# A nanobody against the C-terminal face of dephospho-CoA kinase

An aromatic side chain, that of a tyrosine one residue from the end of the chain, marks the site considered here on a bacterial dephospho-CoA kinase. It belongs to an alanine-rich helix, and the site also takes in a short strand flanked by aspartates and a loop with two glycines. The binder is a 125-residue nanobody.

Target sequence: MKIIGIGGMNGSGKDTVAKYLSEKFGFLNASATEMFLEELKKRGWPPDRESKRKLSAEWRREFGLGVIVDKGVELFNADPKKYKGLAVGSLRNPGEADRVHELGGIMLWVDAEPSIRYERIQKNLAERKGTHVEENKTFEEFLAEEKAEMKHSGDAATLSMGDVKARADITLDNSANVDSFKKTIEKALAAYL

Starting nanobody: QVQLVESGGGSVQAGGSLRLSCAASGTTLSIFVVGWFRQAPGKEREGVAALFANTGYTYYADSVKGRFTVSLDNAKNTVYLQMNSLKPEDTALYYCAALVTRGGTISGPDADLYWGQGTQVTVSA

This is the structural model for those sequences.
């Protein structure tokens, strides 16, 4: 079974990788975000940050640090002839990246120019809220927050981001258009796919 | 500019061994991902091995796993494919391909996969 774990910077468009692997190469697209949302619905819990944090802590305690990858493997094994491989998106914990490697998979990190990521995030917020007067972070504030998240000492959030990136076998840039990015994915994974 | 040159191909009897080399020249950039591919007559080109230099992770197709080993000599900018226990089914034109990058990040507009011209491997029964 081919396994590809995917992490990346906020606003990088990292979901495009798993979608493309599913559409073009017949991979199962196993999203961490969708797994959490499905479980919260089953429990009748609101899809808010506190409920996600509580569920994440419970799953790690009960099933270990690679729980998202392991749940993706369970989905794949339910019908192993249906898919050519497993793509596990939205990985934010180094334990998940380690689990991908233990299973013989590869880790991808998706990035884009900070200004482009900032614009993508701002556009998404504006479209959801329908206003331009959202509590906007400046570009400088956005950069400062990202730097804090990427620090590798002591902080669970910083530990998650920087340590996942450090485990990436490939780093991909999604600053250009989607068609260019799809070609980049194909080139980077040519011998693996 | 960047050139990949394969060598080490040839004819061998089944059960024999060959070592392919792929030397990169024309650049001071580091090799980031290397793939070995093969194409047998009348078949599509297939990937057989890959090396991801950032982590040292290696991948092998099921048809060659346990028999082939990929390695990288960073000092010589040369990639090797050690092929052991060769079978007639391994007869093909073998290519190396490489992604080179300045910073370890692959960008769509600047991402180029460079190909060698190929080296023939023939395995007789």

Residues are numbered sequentially along each chain, not by an antibody scheme. All structures and outcomes below are computed predictions, and none has been checked by experiment. Each design is made from, and compared with, the best so far, called the working design.

## The nonpolar contacts of CDR2 and CDR3

The first design changes Leu99 to His, Ile106 to Asn and Asp112 to Glu, all in CDR3, and it ranks far worse. Originally, Leu99 rests on the target's Ala188, while Ile106 lies against Leu172, Thr184 and Ala188 and forms backbone hydrogen bonds with Thr171 and Asp173. Asp112 has no stable partner. The variant cannot be placed reliably, but putting two polar side chains on a largely nonpolar surface is a plausible cause.

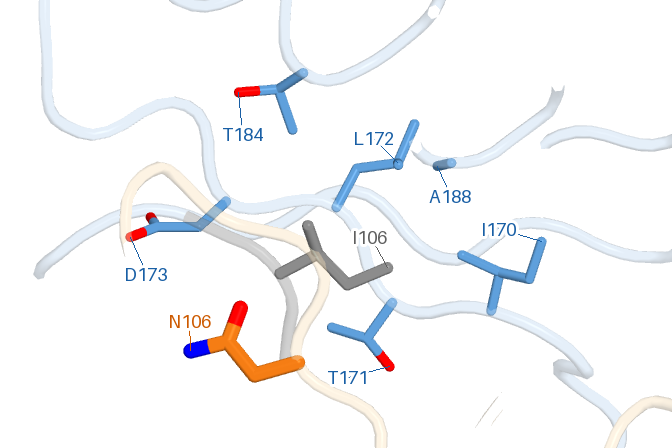
Binder Ile106 to Asn near target Leu172, Thr184 and Ala188, with the old side chain gray, the new one orange and target residues blue. The close-ups each come from a single predicted structure, whose polar contacts are dashed; the text counts only contacts that most of the models share.

Phe52 to Arg and Tyr59 to Ile in CDR2, together with Ile106 to Val, are expected to hurt greatly. Again no dependable pose emerges. Two aromatic rings are gone: Phe52 covered the target's Ile106, Asp169 and Ile170, and Tyr59 met its Tyr192. Their loss may matter more than the conservative change to valine, although this design cannot separate them.

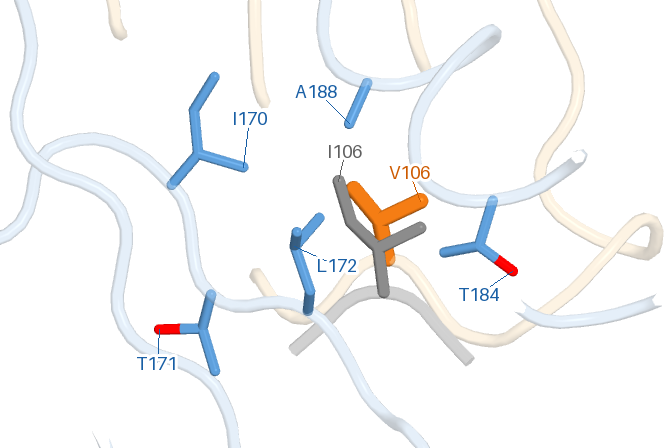
Binder Ile106 to Val near target Leu172, Thr184 and Ala188.

With Tyr57 to Glu, Tyr59 to Ser and Leu99 to Lys, the nanobody is far inferior by the score. Tyr57 had lain against the target's Gly104 and Ile106, hydrogen bonding to the glycine backbone. The new contacts are uncertain, but all three replacements give up nonpolar surface, and a glutamate might be repelled by the target's Asp169. The starting nanobody remains the working design.

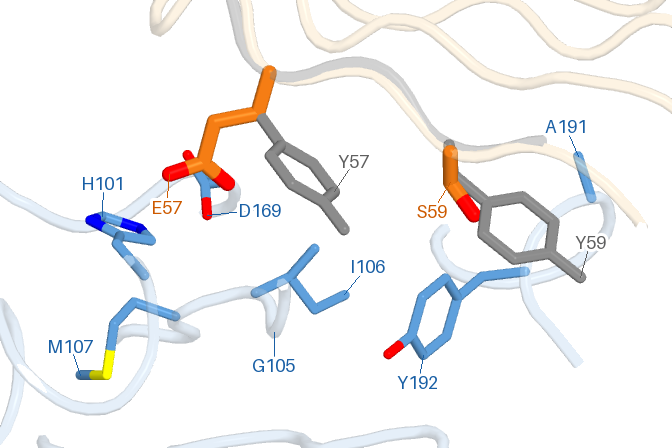
Binder Tyr57 to Glu and Tyr59 to Ser, laid onto the earlier pose, near target His101, Asp169 and Tyr192.

## CDR2 beside His101 and Asp169

Val34 to Ala in CDR1 and Tyr57 to Arg in CDR2 give a design that ranks far better. Arg57 leaves the tyrosine's partners and reaches the target's His101, lying against it and hydrogen bonding to its backbone. A long, flexible hydrogen-bond donor seems suited to this polar edge. Binder Ser107 loses its hydrogen bond to Asp173, and residue 34 makes no lasting target contact in either form. Arginine is thus the more evident explanation, though an indirect effect of Ala34 is possible. Both mutations enter the working design.

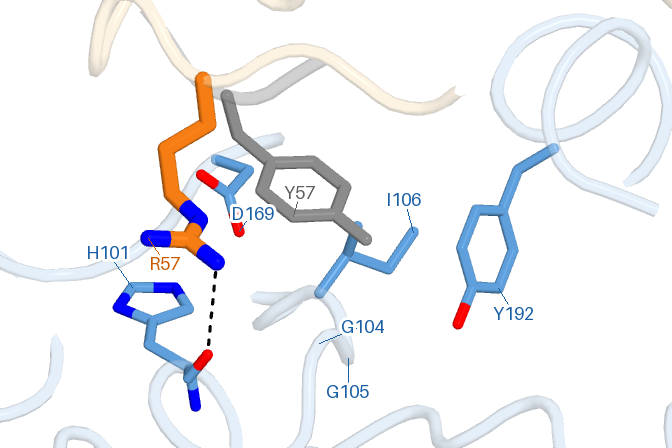
Binder Tyr57 to Arg near target His101, Gly104 and Asp169.

Combining Ala50 to Val, Arg57 to Gly and Leu99 to Val is predicted to weaken binding. Val50 meets the target's Ala191 as alanine did, but Gly57 gives up His101 and only brushes Asp169. Val99 just grazes Lys187, where leucine reached both Lys187 and Ala188, and framework Phe37 loses the target's Ala190. The shorter side chains at 57 and 99 probably cannot span the gap, and the design is set aside.

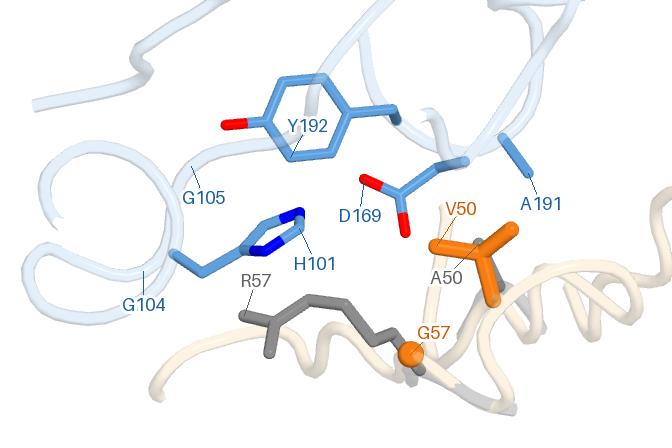
Binder Ala50 to Val and Arg57 to Gly near target His101, Asp169 and Ala191.

The pair Thr55 to Ala in CDR2 and Gly108 to Arg in CDR3 ranks worse. Alanine has no hydroxyl to keep threonine's hydrogen bond to the target's Asp169. Arg108 finds no steady partner and loses the glycine's backbone hydrogen bond to Thr184. Elsewhere, binder Asp112 gains a salt bridge with Lys187 and Phe52 reaches Tyr192, but these apparently do not compensate, so neither mutation is kept.

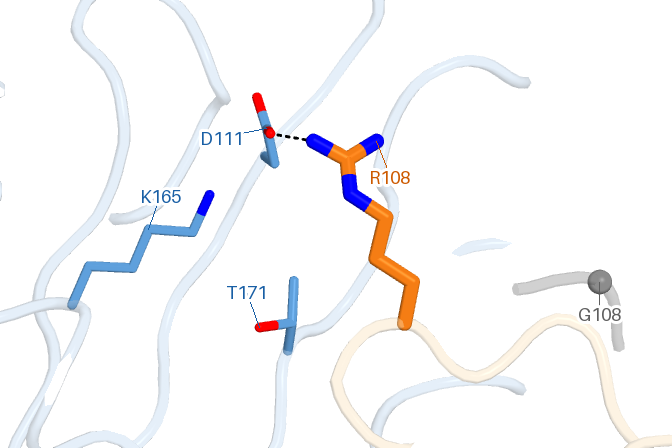
Binder Gly108 to Arg, with the old binder laid onto the new pose, near target Asp111, Lys165 and Thr171.

## The loops along the strand and helix

When Thr105 to Asp and Ile106 to Pro are made together in CDR3, the ranking is essentially unchanged. Asp105 abandons the threonine's contacts with the target's Thr171 and Asp173. Proline, which has no amide hydrogen, loses the backbone pairing with the strand and settles against Ile170. Meanwhile, binder Ser107 hydrogen bonds to the Asp173 backbone and Asp112 forms a salt bridge with Lys187. These gains may offset the losses, suggesting that the loop has more than one way to sit. The working design stays as it is.

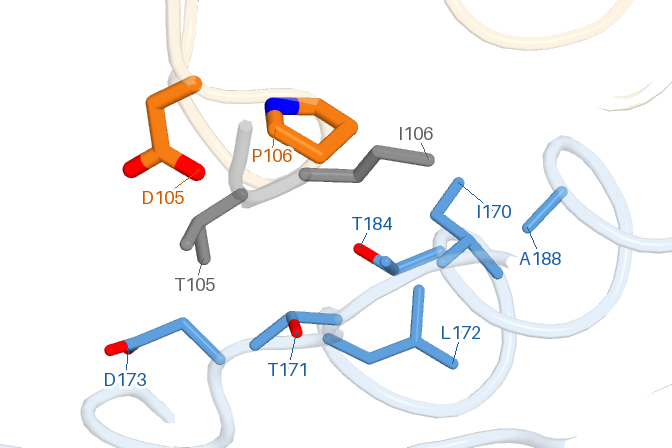
Binder Thr105 to Asp and Ile106 to Pro near target Ile170, Thr171, Leu172 and Asp173.

A design carrying Phe52 to Leu in CDR2 and Gly104 to Trp in CDR3 is predicted to bind much more weakly. Leu52 retains the target's Ile106, Asp169 and Ile170, and Trp104, like the glycine, scarcely reaches Thr171. Binder Leu99 loses Ala188, while several hydrogen bonds form or shift. The contacts do not explain so large a drop. Leucine may fill the space less well than a flat ring, or tryptophan may distort CDR3. Both are discarded.

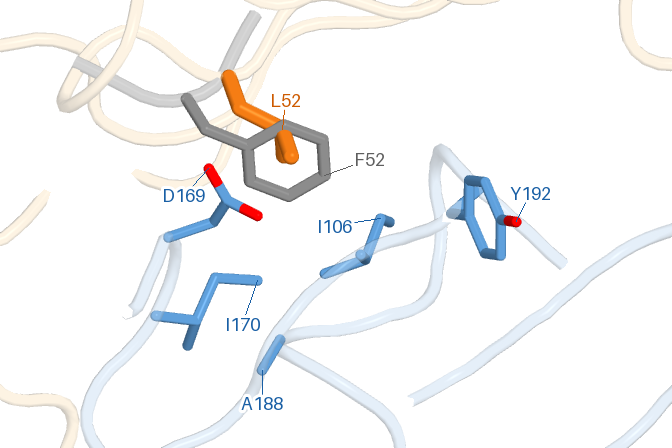
Binder Phe52 to Leu near target Ile106, Asp169 and Ile170.

Asn54 to Pro in CDR2, with Gly108 to Leu and Leu113 to Phe in CDR3, proves far inferior by the score. Pro54 cannot make the asparagine's hydrogen bond to the target's Ala168 backbone. Leu108 trades a backbone hydrogen bond to Thr184 for packing against Lys183 and Thr184, and Phe113 adds Ala190 to the existing Lys187 contact. The extra packing seems a poor exchange for two hydrogen bonds, and the design is not carried forward.

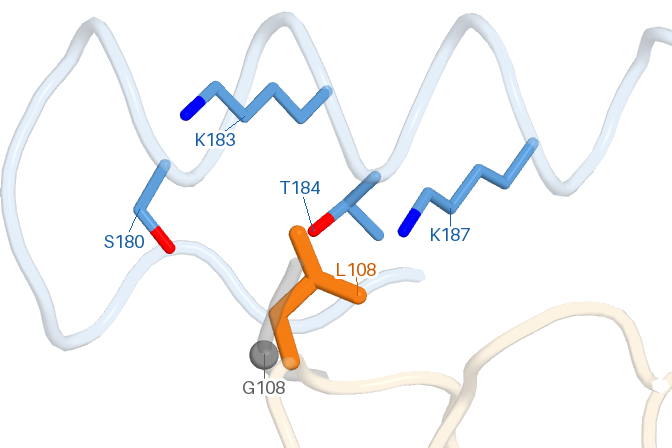
Binder Gly108 to Leu near target Lys183, Thr184 and Lys187.

Phe32 to Tyr in CDR1, with Ile106 to Val and Ser107 to Arg in CDR3, is expected to help. Tyr32 keeps its ring on the target's Ile170 and adds a hydrogen bond to the Thr171 backbone. Val106 preserves the strand pairing and the packing on Leu172 and Thr184, so valine was probably not the problem in the second design. Arg107 forms a salt bridge with Asp173, which serine merely touched, and binder Asp112 pairs with Lys187. Adding polar bonds while preserving the packing likely accounts for the gain. All three mutations join the working design.

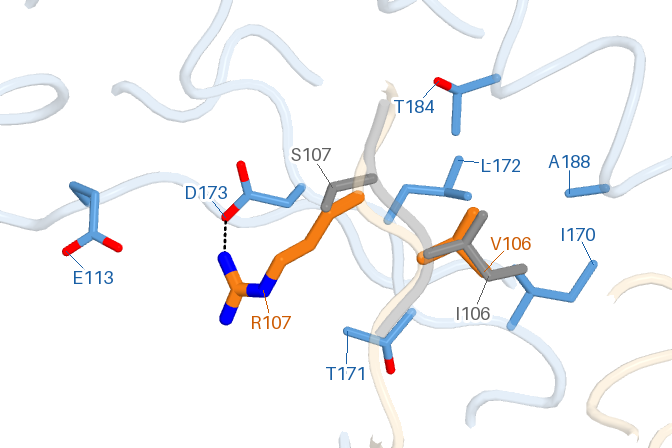
Binder Ile106 to Val and Ser107 to Arg near target Thr171, Leu172, Asp173 and Thr184.

## The surface from the glycine loop to the C-terminal helix

Two isoleucine mutations, Phe52 to Ile and Leu113 to Ile, leave the nanobody ranking worse. Ile52 keeps the target's Asp169 and Ile170 but no longer reaches its Ile106, and Ile113 moves from Lys187 to Ala190. Binder Asn54 also loses its hydrogen bond to Ala168. A smaller, branched residue at 52 may seat CDR2 less well, though Ile113 could share the blame. The working design keeps phenylalanine and leucine.

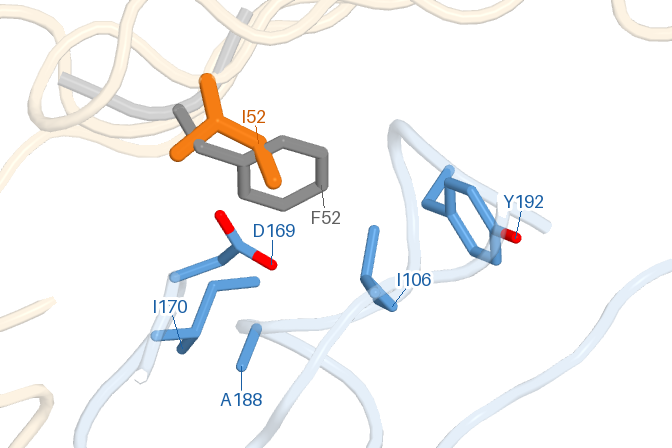
Binder Phe52 to Ile near target Ile106, Asp169 and Ile170.

Leu29 to Arg in CDR1, Tyr59 to Arg in CDR2 and Thr105 to Ile in CDR3 together are predicted to bind more tightly. In the working design, Tyr59 lies across the target's glycine loop, Ile106 and Tyr192, hydrogen bonding to the Gly105 backbone. Arg59 still packs against Gly104 and Tyr192, and it hydrogen bonds to the backbones of His101, Gly104 and Gly105. A guanidinium group is well suited to such a cluster of carbonyls.

Binder Arg57 switches to the His101 side chain, Ala50 and Phe52 meet Tyr192, and Arg107 loses its salt bridge. Ile105 keeps the threonine's contacts along the strand, and residue 29 remains without a regular partner. Arg59 makes the most visible change, but its contribution is not isolated. This becomes the working design.

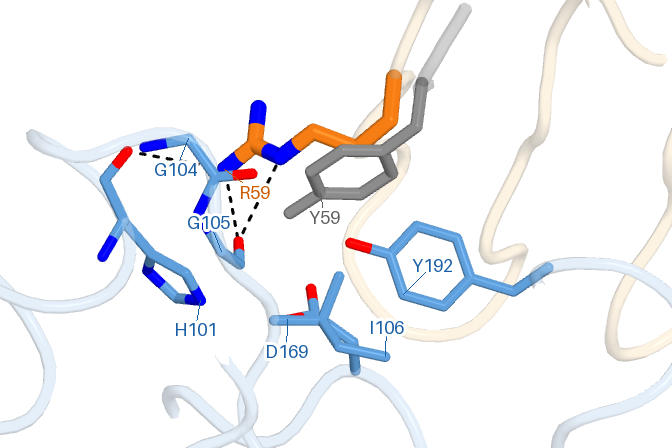
Binder Tyr59 to Arg near target His101, Gly104, Gly105 and Tyr192.

Changing Phe52 to Trp, Gly108 to Leu and Ala111 to Pro yields a design that is inferior by the score. Trp52 touches the same target residues as phenylalanine. Gly108 and Ala111, however, each had a backbone hydrogen bond to the target's Lys187, and both bonds disappear. Leu108 instead lies against Ser180, Lys183 and Lys187, while Pro111 has no consistent contact. A change in the shape of this CDR3 segment may be responsible, and the mutations are dropped.

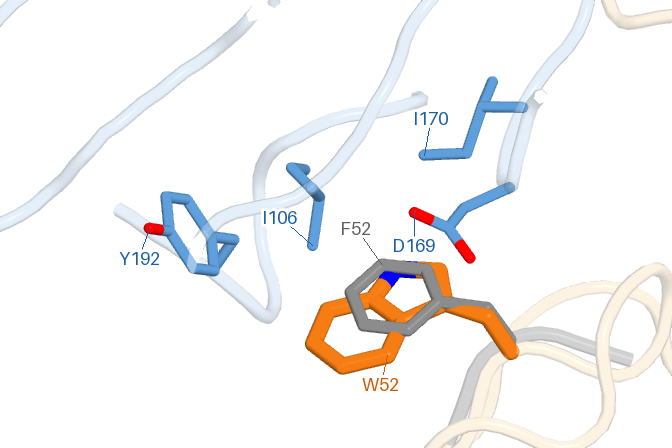
Binder Phe52 to Trp near target Ile106, Asp169, Ile170 and Tyr192.

Gly104 to Leu and Ala111 to Tyr, both in CDR3, are expected to hurt. Tyr111 keeps the backbone bond to the target's Lys187, packs against Lys187 and Ala188, and hydrogen bonds to the Thr171 backbone. Leu104 loses even the glycine's faint contact with Thr171. Elsewhere, binder Gly108 loses its bond to Lys187, Arg59 its bond to His101, and Arg57 its packing on Asp169. Added bulk may gain contacts locally while displacing others, and neither mutation is retained.

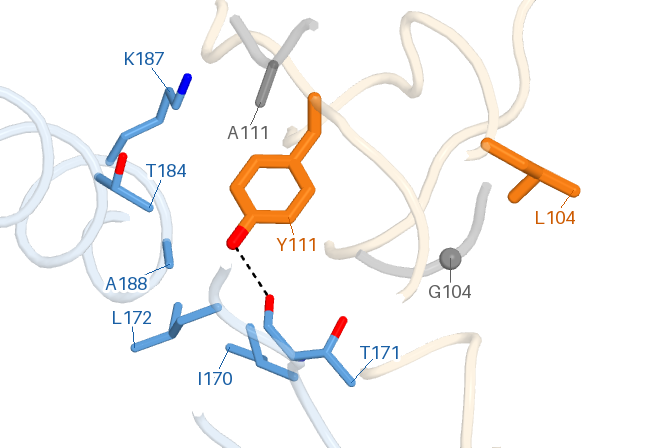
Binder Gly104 to Leu and Ala111 to Tyr near target Thr171, Lys187 and Ala188.

Phe52 to Asn combined with Arg57 to Tyr ranks far worse. Asn52 hydrogen bonds to the target's Asp169 but gives up its Ile106, Ile170 and Tyr192. Tyr57 still touches His101, yet lacks the arginine's hydrogen bond to it and the salt bridge that Arg57 by now makes with Asp169. Binder Asn54, Thr55 and Arg59 also lose contacts, suggesting a general loosening of CDR2 that a restored Arg107 salt bridge cannot repair. The working design stands.

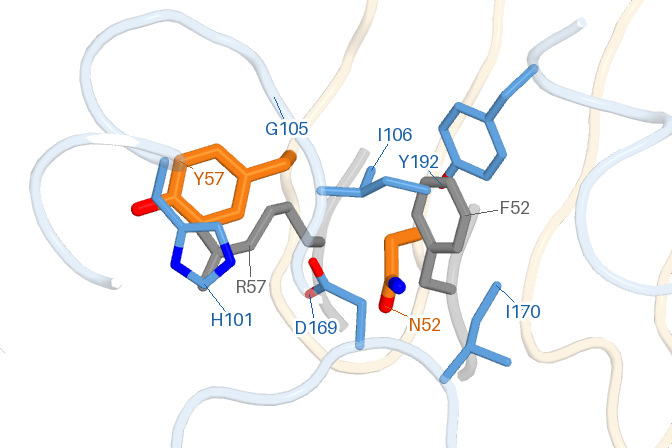
Binder Phe52 to Asn and Arg57 to Tyr near target His101, Ile106, Asp169 and Ile170.

## What the target wants

The best design overall carries Arg29, Tyr32, Ala34, Arg57, Arg59, Ile105, Val106 and Arg107. It ranks far better than the starting nanobody, and its interface is predicted with confidence.

Final nanobody: QVQLVESGGGSVQAGGSLRLSCAASGTTRSIYVAGWFRQAPGKEREGVAALFANTGRTRYADSVKGRFTVSLDNAKNTVYLQMNSLKPEDTALYYCAALVTRGGIVRGPDADLYWGQGTQVTVSA

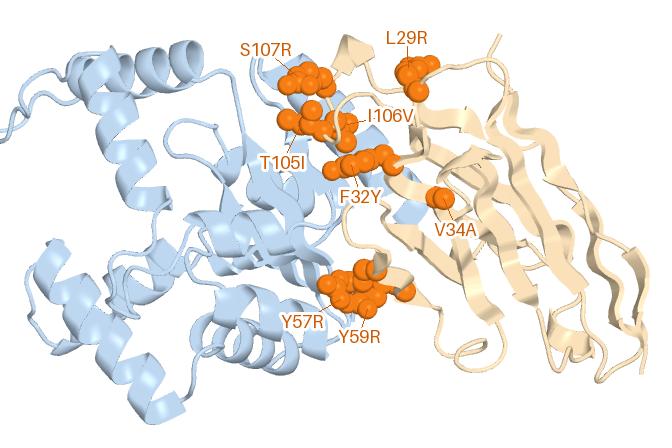
The final complex, with the target pale blue, the binder pale orange and the side chains that differ from the start as orange spheres.

The predictions favor nonpolar packing bordered by hydrogen-bond donors, although no mutation was tried alone. In CDR2, they favor phenylalanine at 52 over the target's Ile106, Ile170 and Tyr192; every design replacing it ranks worse. They favor arginine at 57 for His101 and Asp169, and at 59 for the backbone of the glycine loop, with Asn54 and Thr55 keeping their hydrogen bonds to Ala168 and Asp169.

Along the target's strand, the favored binder has Tyr32 on Ile170, Ile105 and Arg107 beside Asp173, and a branched nonpolar residue at 106 that covers Leu172 and pairs with the strand backbone, though one proline design manages without that pairing. Against the helix, it keeps Leu99, together with small residues at 108 and 111 whose backbones bond to Lys187.

On this evidence, the changes to avoid are polar or shorter side chains at binder position 99, loss of the hydrogen-bonding groups in CDR2, and bulky replacements for the CDR3 glycines at 104 and 108.